# Substitutions in a minibinder against bacterial dihydrofolate reductase

Target, bacterial dihydrofolate reductase: MVSIIVAVAENGVIGDKNTLLWHISEDLKHFKAVTTGHPVIMGRKTYESLGRPLPNRTNVVITRQQAEIAGCTVAHSLGEALALFPGDDEVFVIGGAQIYAQALPLADRFYLTRVFRAYEGDTHFPEWDEAQWRLLSSESFASGANYPYPFAFETYERRRN

Starting binder: SKEYAKELRKLMKRAVKEVGFDEDFENELFDLADKAADALLNYYEENGDAPEDEGDPNWREYEKFLNFFLYLMVLFSPPGENPVGELDEFLR

Co-folded model of the target and the binder:
Amino acid sequence: MVSIIVAVAENGVIGDKNTLLWHISEDLKHFKAVTTGHPVIMGRKTYESLGRPLPNRTNVVITRQQAEIAGCTVAHSLGEALALFPGDDEVFVIGGAQIYAQALPLADRFYLTRVFRAYEGDTHFPEWDEAQWRLLSSESFASGANYPYPFAFETYERRRN
Amino acid sequence: SKEYAKELRKLMKRAVKEVGFDEDFENELFDLADKAADALLNYYEENGDAPEDEGDPNWREYEKFLNFFLYLMVLFSPPGENPVGELDEFLR
């Protein structure tokens, strides 16, 4: 099963110059809880922004370079990365924008954090057709001291026909 | 507010110690904790209060360091741990 997980600002932004835009601890805890124990697939730029492999997960980095990355498995395409995980395992695509765009046609499930604020940023989540997806769950949070903007965790599955 | 920044530094460093990261990573987190607290202290000494709007470059420096510290603490701590729970309460 191929899953996408992403947090997206109201204006579609997902990042800026590899700088963390989120200051919502609940989103970070959600990401950790959902992905822990599962393979994670990312582009080289996303790995560089992490700086270290995420613990308790198999880390796959997609790059055209022939370099080894300590603590990670290197793949040269999304197809190669996905082929590493046979069976029914849930595999997570965690960014960046180019990898998300390649994964969207293949994904079975979509974990979306909606951040109800616009952010300035140079990286946007690719367009997706919401009609192709069924909302499985939604959990909304009003703004508060720890998260000054409203946000929601949404889970979608791809519609069958 | 000077006291707020000192307490923030103390809580951040305690959280790092409670998780028990490897020495090099622990030192990286301590550096970020110090940078966040120093940026916040410097802001309050020059301005006396938090900004009315989030566009202030000096306040953005504080937010940058704090946000990166929280990011590293949450994503790199063991599963099922909440290493920033006490800190989240303080930031309220």
């Amino acid at each position: 099963m191929v899953s996408i997980i992403v947090a997206v600002a109201e204006n579609g932004v997902i990042g800026d110059k590899n700088t963390l835009l989120w200051h919502i601890s609940e989103d970070l805890k959600h990401f950790k809880a959902v992905t822990t124990g599962h393979p994670v697939i990312m582009g080289r730029k996303t790995y560089e922004s992490l700086g270290r492999p995420l613990p308790n997960r198999t880390n796959v980095v997609i790059t055209r370079q022939q370099a080894e990355i300590a603590g990670c498995t290197v793949a040269h395409s999304l197809g190669e990365a996905l082929a590493l995980f046979p069976g029914d395992d849930e595999v997570f695509v965690i960014g960046g924008a180019q990898i998300y765009a390649q994964a969207l046609p293949l994904a079975d499930r979509f974990y979306l954090t909606r951040v109800f604020r616009a952010y300035e940023g140079d990286t946007h989540f690719p367009e997706w057709d919401e009609a192709q997806w069924r909302l499985l769950s939604s959990e909304s949070f009003a703004s508060g001291a720890n998260y000054p903007y409203p946000f929601a965790f949404e889970t979608y599955e791809r519609r069958r026909n | 507010s000077k006291e707020y920044a000192k307490e923030l530094r103390k809580l951040m460093k305690r959280a790092v110690k409670e998780v028990g990261f490897d020495e090099d990573f622990e030192n990286e987190l301590f550096d970020l904790a110090d940078k966040a607290a120093d940026a916040l202290l410097n802001y309050y000494e020059e301005n006396g209060d938090a900004p009315e709007d989030e566009g202030d470059p000096n306040w953005r420096e504080y937010e940058k360091f704090l946000n990166f510290f929280l990011y590293l603490m949450v994503l790199f701590s063991p599963p099922g741990e909440n290493p920033v729970g006490e800190l989240d309460e303080f930031l309220r």

All structures, and all gains, losses and neutral effects described here, are computed rather than measured.

## Asparagine 82 to aspartate

Binder Asn82, in a loop, hydrogen-bonds to target Lys29. Substituting aspartate is predicted to improve binding, and this candidate becomes the incumbent, the design on which further substitutions are made. Asp82 forms a salt bridge with Lys29, probably adding charge attraction with little change in shape.

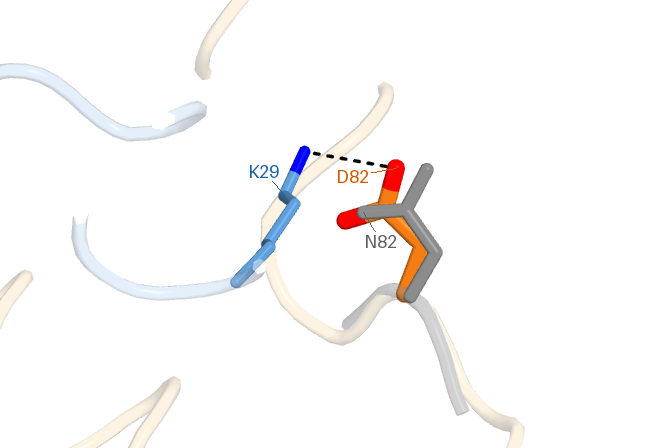
Asparagine 82 to aspartate beside target Lys29, with the old side chain gray, the new one orange and the target blue. In every panel, a dashed line is a polar contact in that particular model; the discussion ignores those that don't recur across predictions.

## Leucine 70 to tyrosine

In helix 3, binder Leu70 rests against target His23. Tyrosine is predicted to improve binding and is carried forward. Tyr70 keeps that contact, reaches target Leu28 and hydrogen-bonds to target Asn146, suggesting that both ring and hydroxyl are useful.

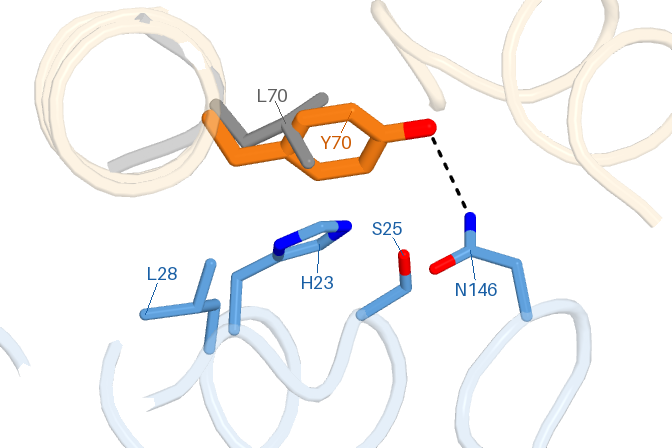
Leucine 70 to tyrosine, with target His23, Leu28 and Asn146.

## Asparagine 67 to aspartate

Binder Asn67, in helix 3, lies against target Leu20, Trp22 and His23, hydrogen-bonding to His23 and the Leu20 backbone. Aspartate is predicted to impair binding severely, so the incumbent stands. Asp67 retains only packing against His23. The likely cause is loss of the amide, which can donate a hydrogen bond to a backbone carbonyl as a carboxylate cannot.

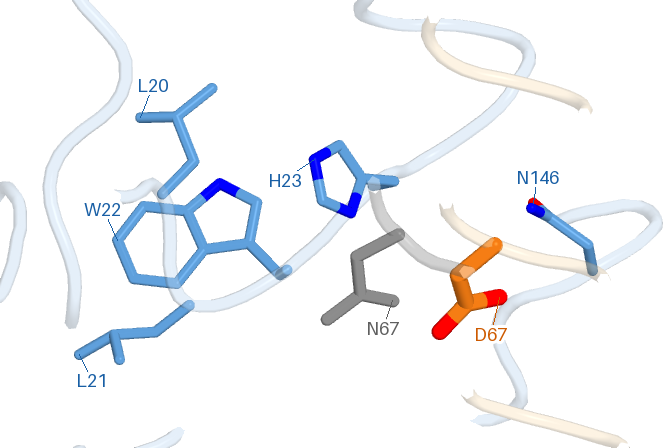
Asparagine 67 to aspartate, with target Leu20, Trp22 and His23.

## Tyrosine 71 to arginine

From helix 3, binder Tyr71 contacts target Leu20, Leu28 and Leu50. Arginine is predicted to leave binding essentially unchanged and is not retained. Arg71 only grazes Leu20 and Leu28, which suggests that the aromatic ring is dispensable here.

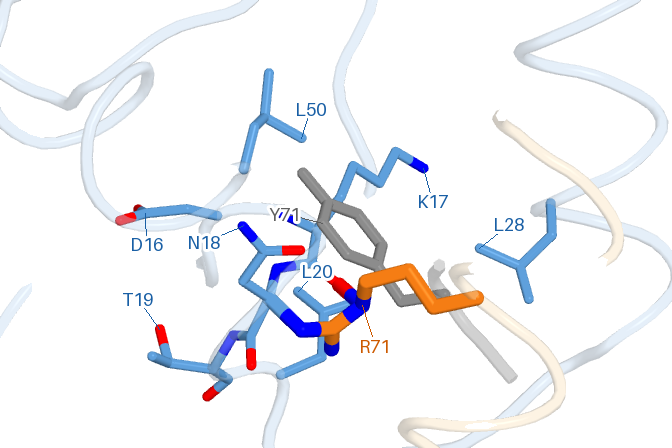
Tyrosine 71 to arginine, with target Leu20, Leu28 and Leu50.

## Aspartate 88 to glutamine

Binder Asp88, in helix 4, hydrogen-bonds to target Ser25 and Asn146 and touches Ala145. The glutamine substitution is predicted to impair binding and is dropped. Gln88 bonds to target Ser25 and Lys29 but leaves Ala145 and Asn146. Losing its hold on that loop, or its negative charge, may be responsible.

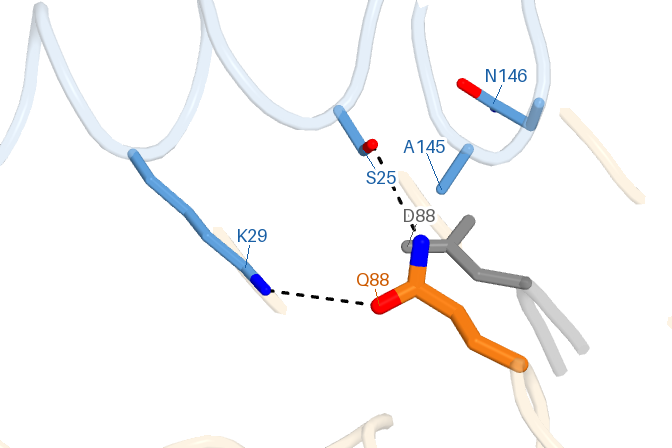
Aspartate 88 to glutamine, with target Ser25, Lys29, Ala145 and Asn146.

## Glutamate 81 to aspartate

Binder loop residue Glu81 has no persistent contact with the target. Shortening it to aspartate is predicted to impair binding greatly, and glutamate stays. The candidate cannot be placed reliably on the target, a result the contacts do not explain.

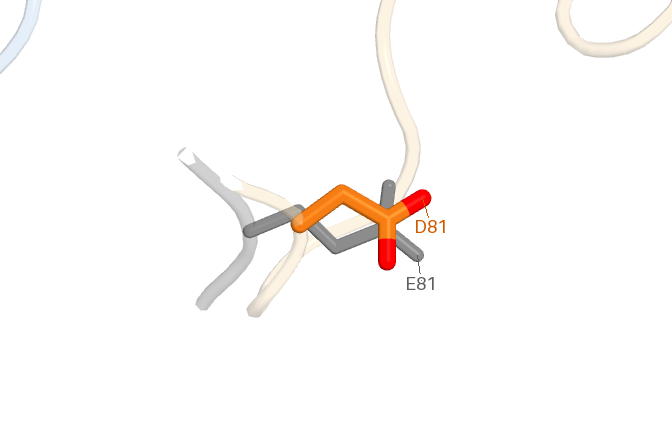
Glutamate 81 to aspartate, with no target residue near enough to show.

## Tyrosine 71 to lysine, leucine 75 to valine and phenylalanine 76 to leucine

In helix 3, binder Tyr71 meets target Leu20, Leu28 and Leu50. Binder Leu75 touches target Phe31 and Leu54 and makes a backbone hydrogen bond to Arg57, while binder Phe76 covers target Leu50 and Arg52 through Pro55. Substituting lysine, valine and leucine, respectively, is predicted to impair binding severely, and the incumbent remains. No dependable binding arrangement emerges. Reduced hydrophobic packing is a plausible cause, although no single substitution can be blamed.

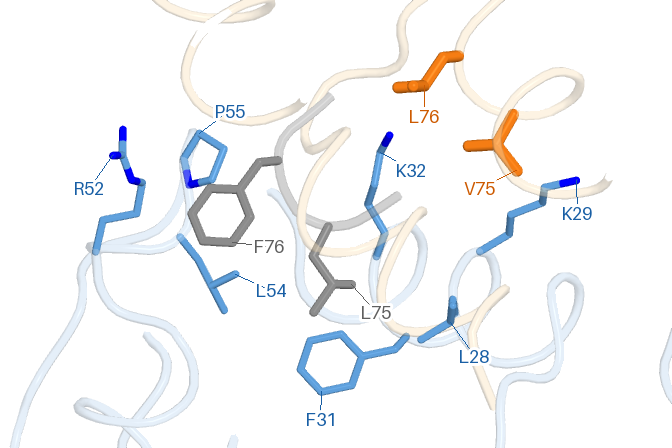
Leucine 75 to valine and phenylalanine 76 to leucine, overlaid on the incumbent's pose, with target Phe31, Arg52, Leu54 and Pro55.

## Serine 77 to leucine

Binder Ser77, in the loop after helix 3, hydrogen-bonds to target Lys32 through both backbone and side chain. Leucine here is predicted to impair binding sharply and is discarded. The candidate's position on the target is uncertain. Removing the hydroxyl and setting nonpolar bulk beside a charged lysine may both contribute.

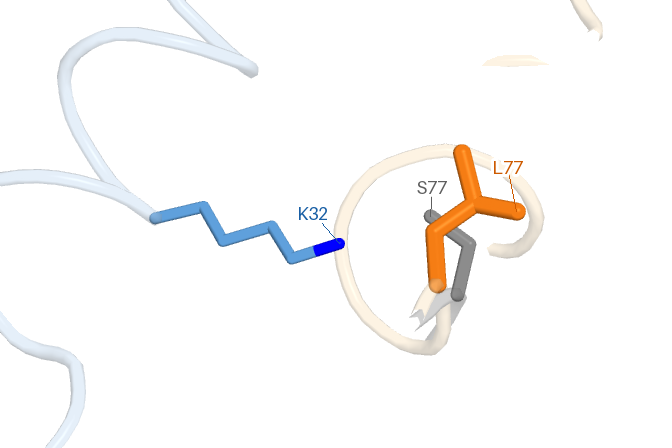
Serine 77 to leucine, with target Lys32.

## Valine 74 to methionine

Binder Val74, in helix 3, sits against target Leu28 and Lys29, and its backbone hydrogen-bonds to Lys32. Methionine is predicted to impair binding, so valine is kept. Met74 preserves these contacts, but binder Tyr70 loses target Leu28 and binder Leu75 loses its bond to target Arg57. The longer side chain may disturb its neighbors.

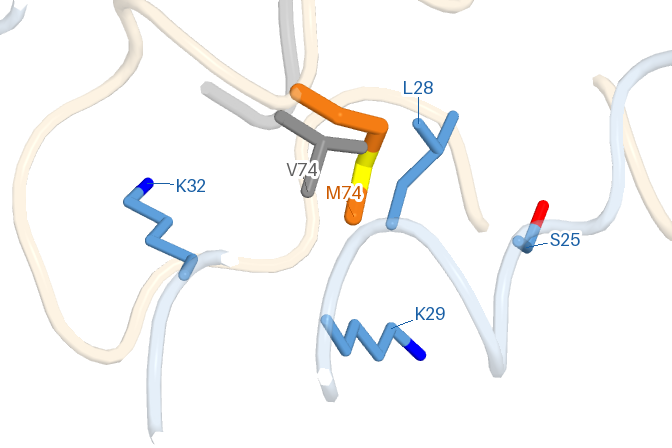
Valine 74 to methionine, with target Leu28, Lys29 and Lys32.

## Valine 74 to arginine

This candidate puts arginine in place of binder Val74, which contacts target Leu28, Lys29 and Lys32. The incumbent holds, as the substitution is predicted to impair binding greatly. Although no reliable complex is obtained, a long, positive side chain probably fits poorly beside these lysines.

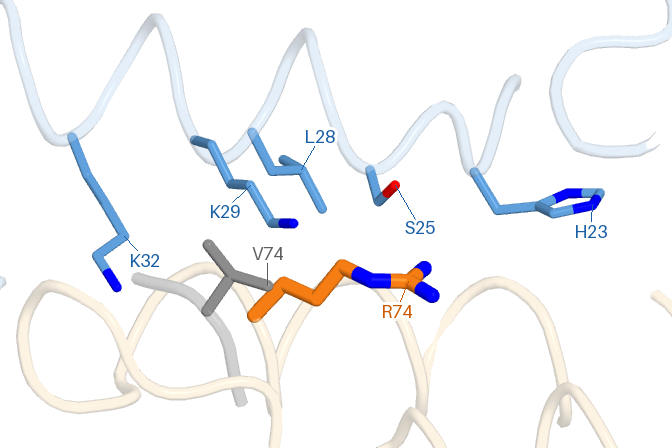
Valine 74 to arginine, with target Leu28, Lys29 and Lys32.

## Proline 79 to aspartate

Binder loop residue Pro79 only brushes target Lys32 and Asn56. Aspartate is predicted to improve binding, giving a new incumbent. Asp79 forms a salt bridge with Lys32. This charge pairing appears to outweigh losses elsewhere, including the salt bridge from binder Asp22 to target Arg52.

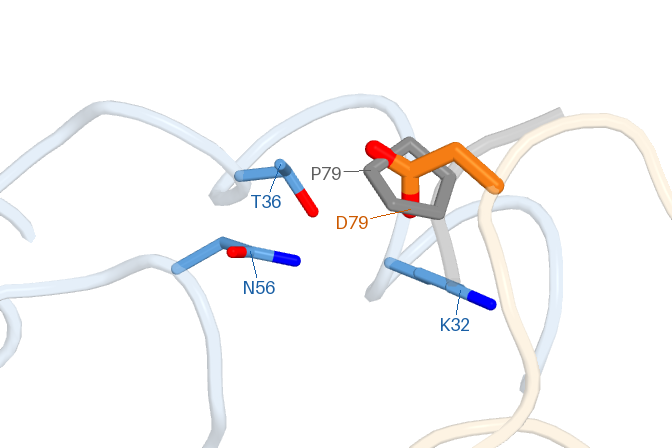
Proline 79 to aspartate, with target Lys32, Thr36 and Asn56.

## Leucine 75 to tyrosine

Binder Leu75 now nestles among target Leu28, Phe31, Lys32 and Leu54. Tyrosine is predicted to impair binding severely, and the candidate is set aside. The binder shifts, leaving Tyr75 against target Leu54 and Pro55 and breaking the hydrogen bonds from binder Tyr70 and Asp88 to target Asn146. The larger ring may not fit among its present neighbors.

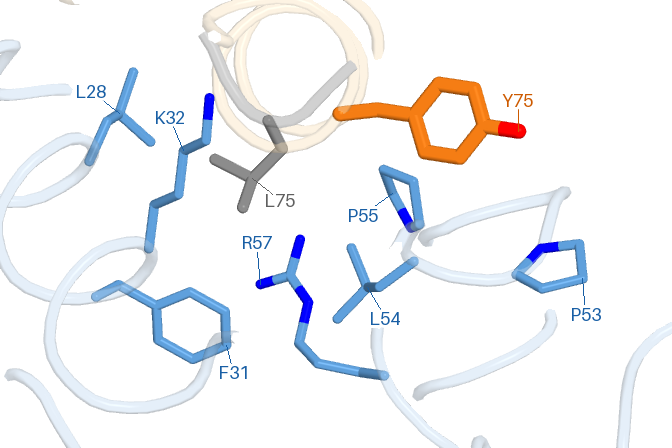
Leucine 75 to tyrosine, with target Leu28, Phe31, Leu54 and Pro55.

## Asparagine 67 to tyrosine

In the incumbent, binder Asn67 hydrogen-bonds to target His23 and the backbones of Leu20 and Leu21, and touches Leu20 and Trp22. Replacing it with tyrosine is predicted to impair binding, so asparagine remains. Tyr67 lies along target Leu20 through His23 without those bonds. Broader packing apparently cannot replace the amide's polar contacts.

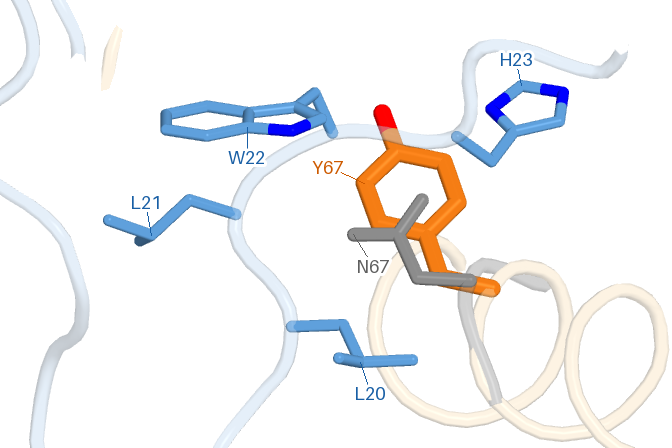
Asparagine 67 to tyrosine, with target Leu20, Leu21, Trp22 and His23.

## Leucine 66 to lysine

Binder Leu66, in helix 3, leans on target His23. Lysine is predicted to impair binding by a wide margin and is not adopted. Lys66 scarcely reaches His23, and binder Asn67 loses its contact with target Trp22 and its bond to the Leu20 backbone. Leucine may therefore help seat this part of the helix.

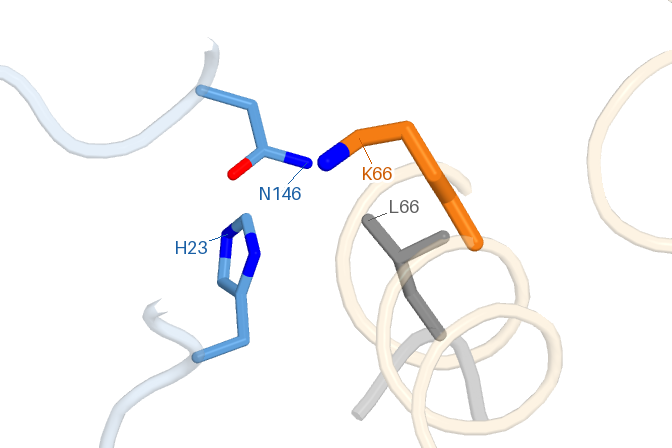
Leucine 66 to lysine, with target His23 and Asn146.

## Tyrosine 71 to methionine, valine 74 to isoleucine and leucine 75 to tyrosine

Along helix 3, binder Tyr71 now touches target Leu20, Leu50 and Leu54; binder Val74 meets target Leu28, Lys29 and Lys32; and binder Leu75 contacts target Leu28, Phe31, Lys32 and Leu54. Substituting methionine, isoleucine and tyrosine, respectively, is predicted to improve binding, and the candidate becomes the incumbent.

Met71 fits against target Leu20, Leu28 and Leu50, Ile74 adds target Ser25 to valine's contacts, and Tyr75 settles among target Leu28, Phe31, Leu50 and Leu54. Because Tyr75 alone is strongly disfavored, its effect appears to depend on its neighbors. Flexible Met71 may make room for the ring, but the individual contributions are unresolved.

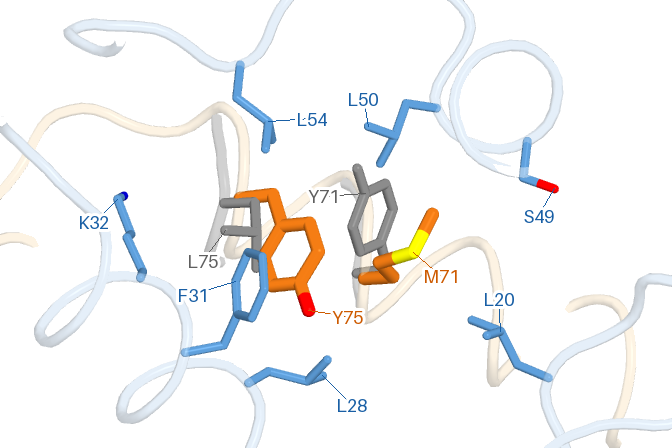
Leucine 75 to tyrosine and tyrosine 71 to methionine, with target Leu20, Leu28, Phe31, Leu50 and Leu54.

## The resulting design and the target's preferences

The best design carries Tyr70, Met71, Ile74, Tyr75, Asp79 and Asp82, which together are predicted to improve binding greatly over the start.

Final binder: SKEYAKELRKLMKRAVKEVGFDEDFENELFDLADKAADALLNYYEENGDAPEDEGDPNWREYEKFLNFFYMLMIYFSPDGEDPVGELDEFLR

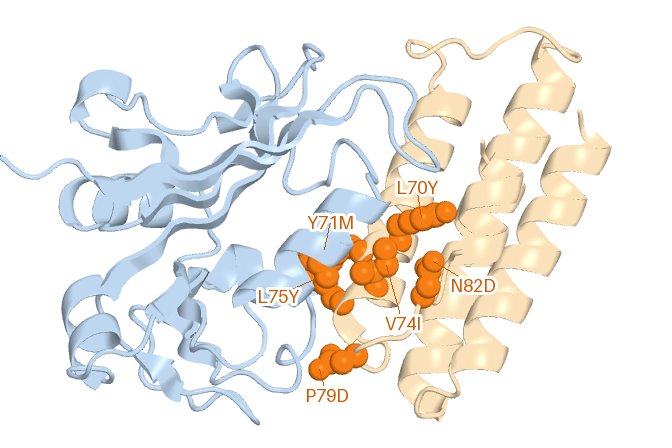
The final complex, with the target pale blue, the binder pale orange and side chains differing from the start as orange spheres.

The predictions favor a binder whose helix 3 presents a fitted, largely hydrophobic face to target Leu20, Leu28, Phe31, Leu50 and Leu54. Binder Met71, Ile74 and Tyr75 supply this as a set, alongside Phe76, with a compact, branched side chain apparently preferred at 74. Near target His23, the favored binder residues are nonpolar Leu66, an amide at 67 that bonds to the target backbone, and Tyr70, which reaches target Asn146.

Around this core, the predictions favor binder aspartates at 79 and 82, facing target Lys32 and Lys29, and at 88, facing target Ser25 and Asn146. Small, polar Ser77 on the binder also engages Lys32. Changes to avoid in the binder include positive charge at 66 or 74, loss of the amide at 67, nonpolar bulk at 77, enlarging 75 to tyrosine in isolation, and stripping hydrophobic surface from 71, 75 and 76 together. Shortening Glu81 is also disfavored, for reasons that remain unclear.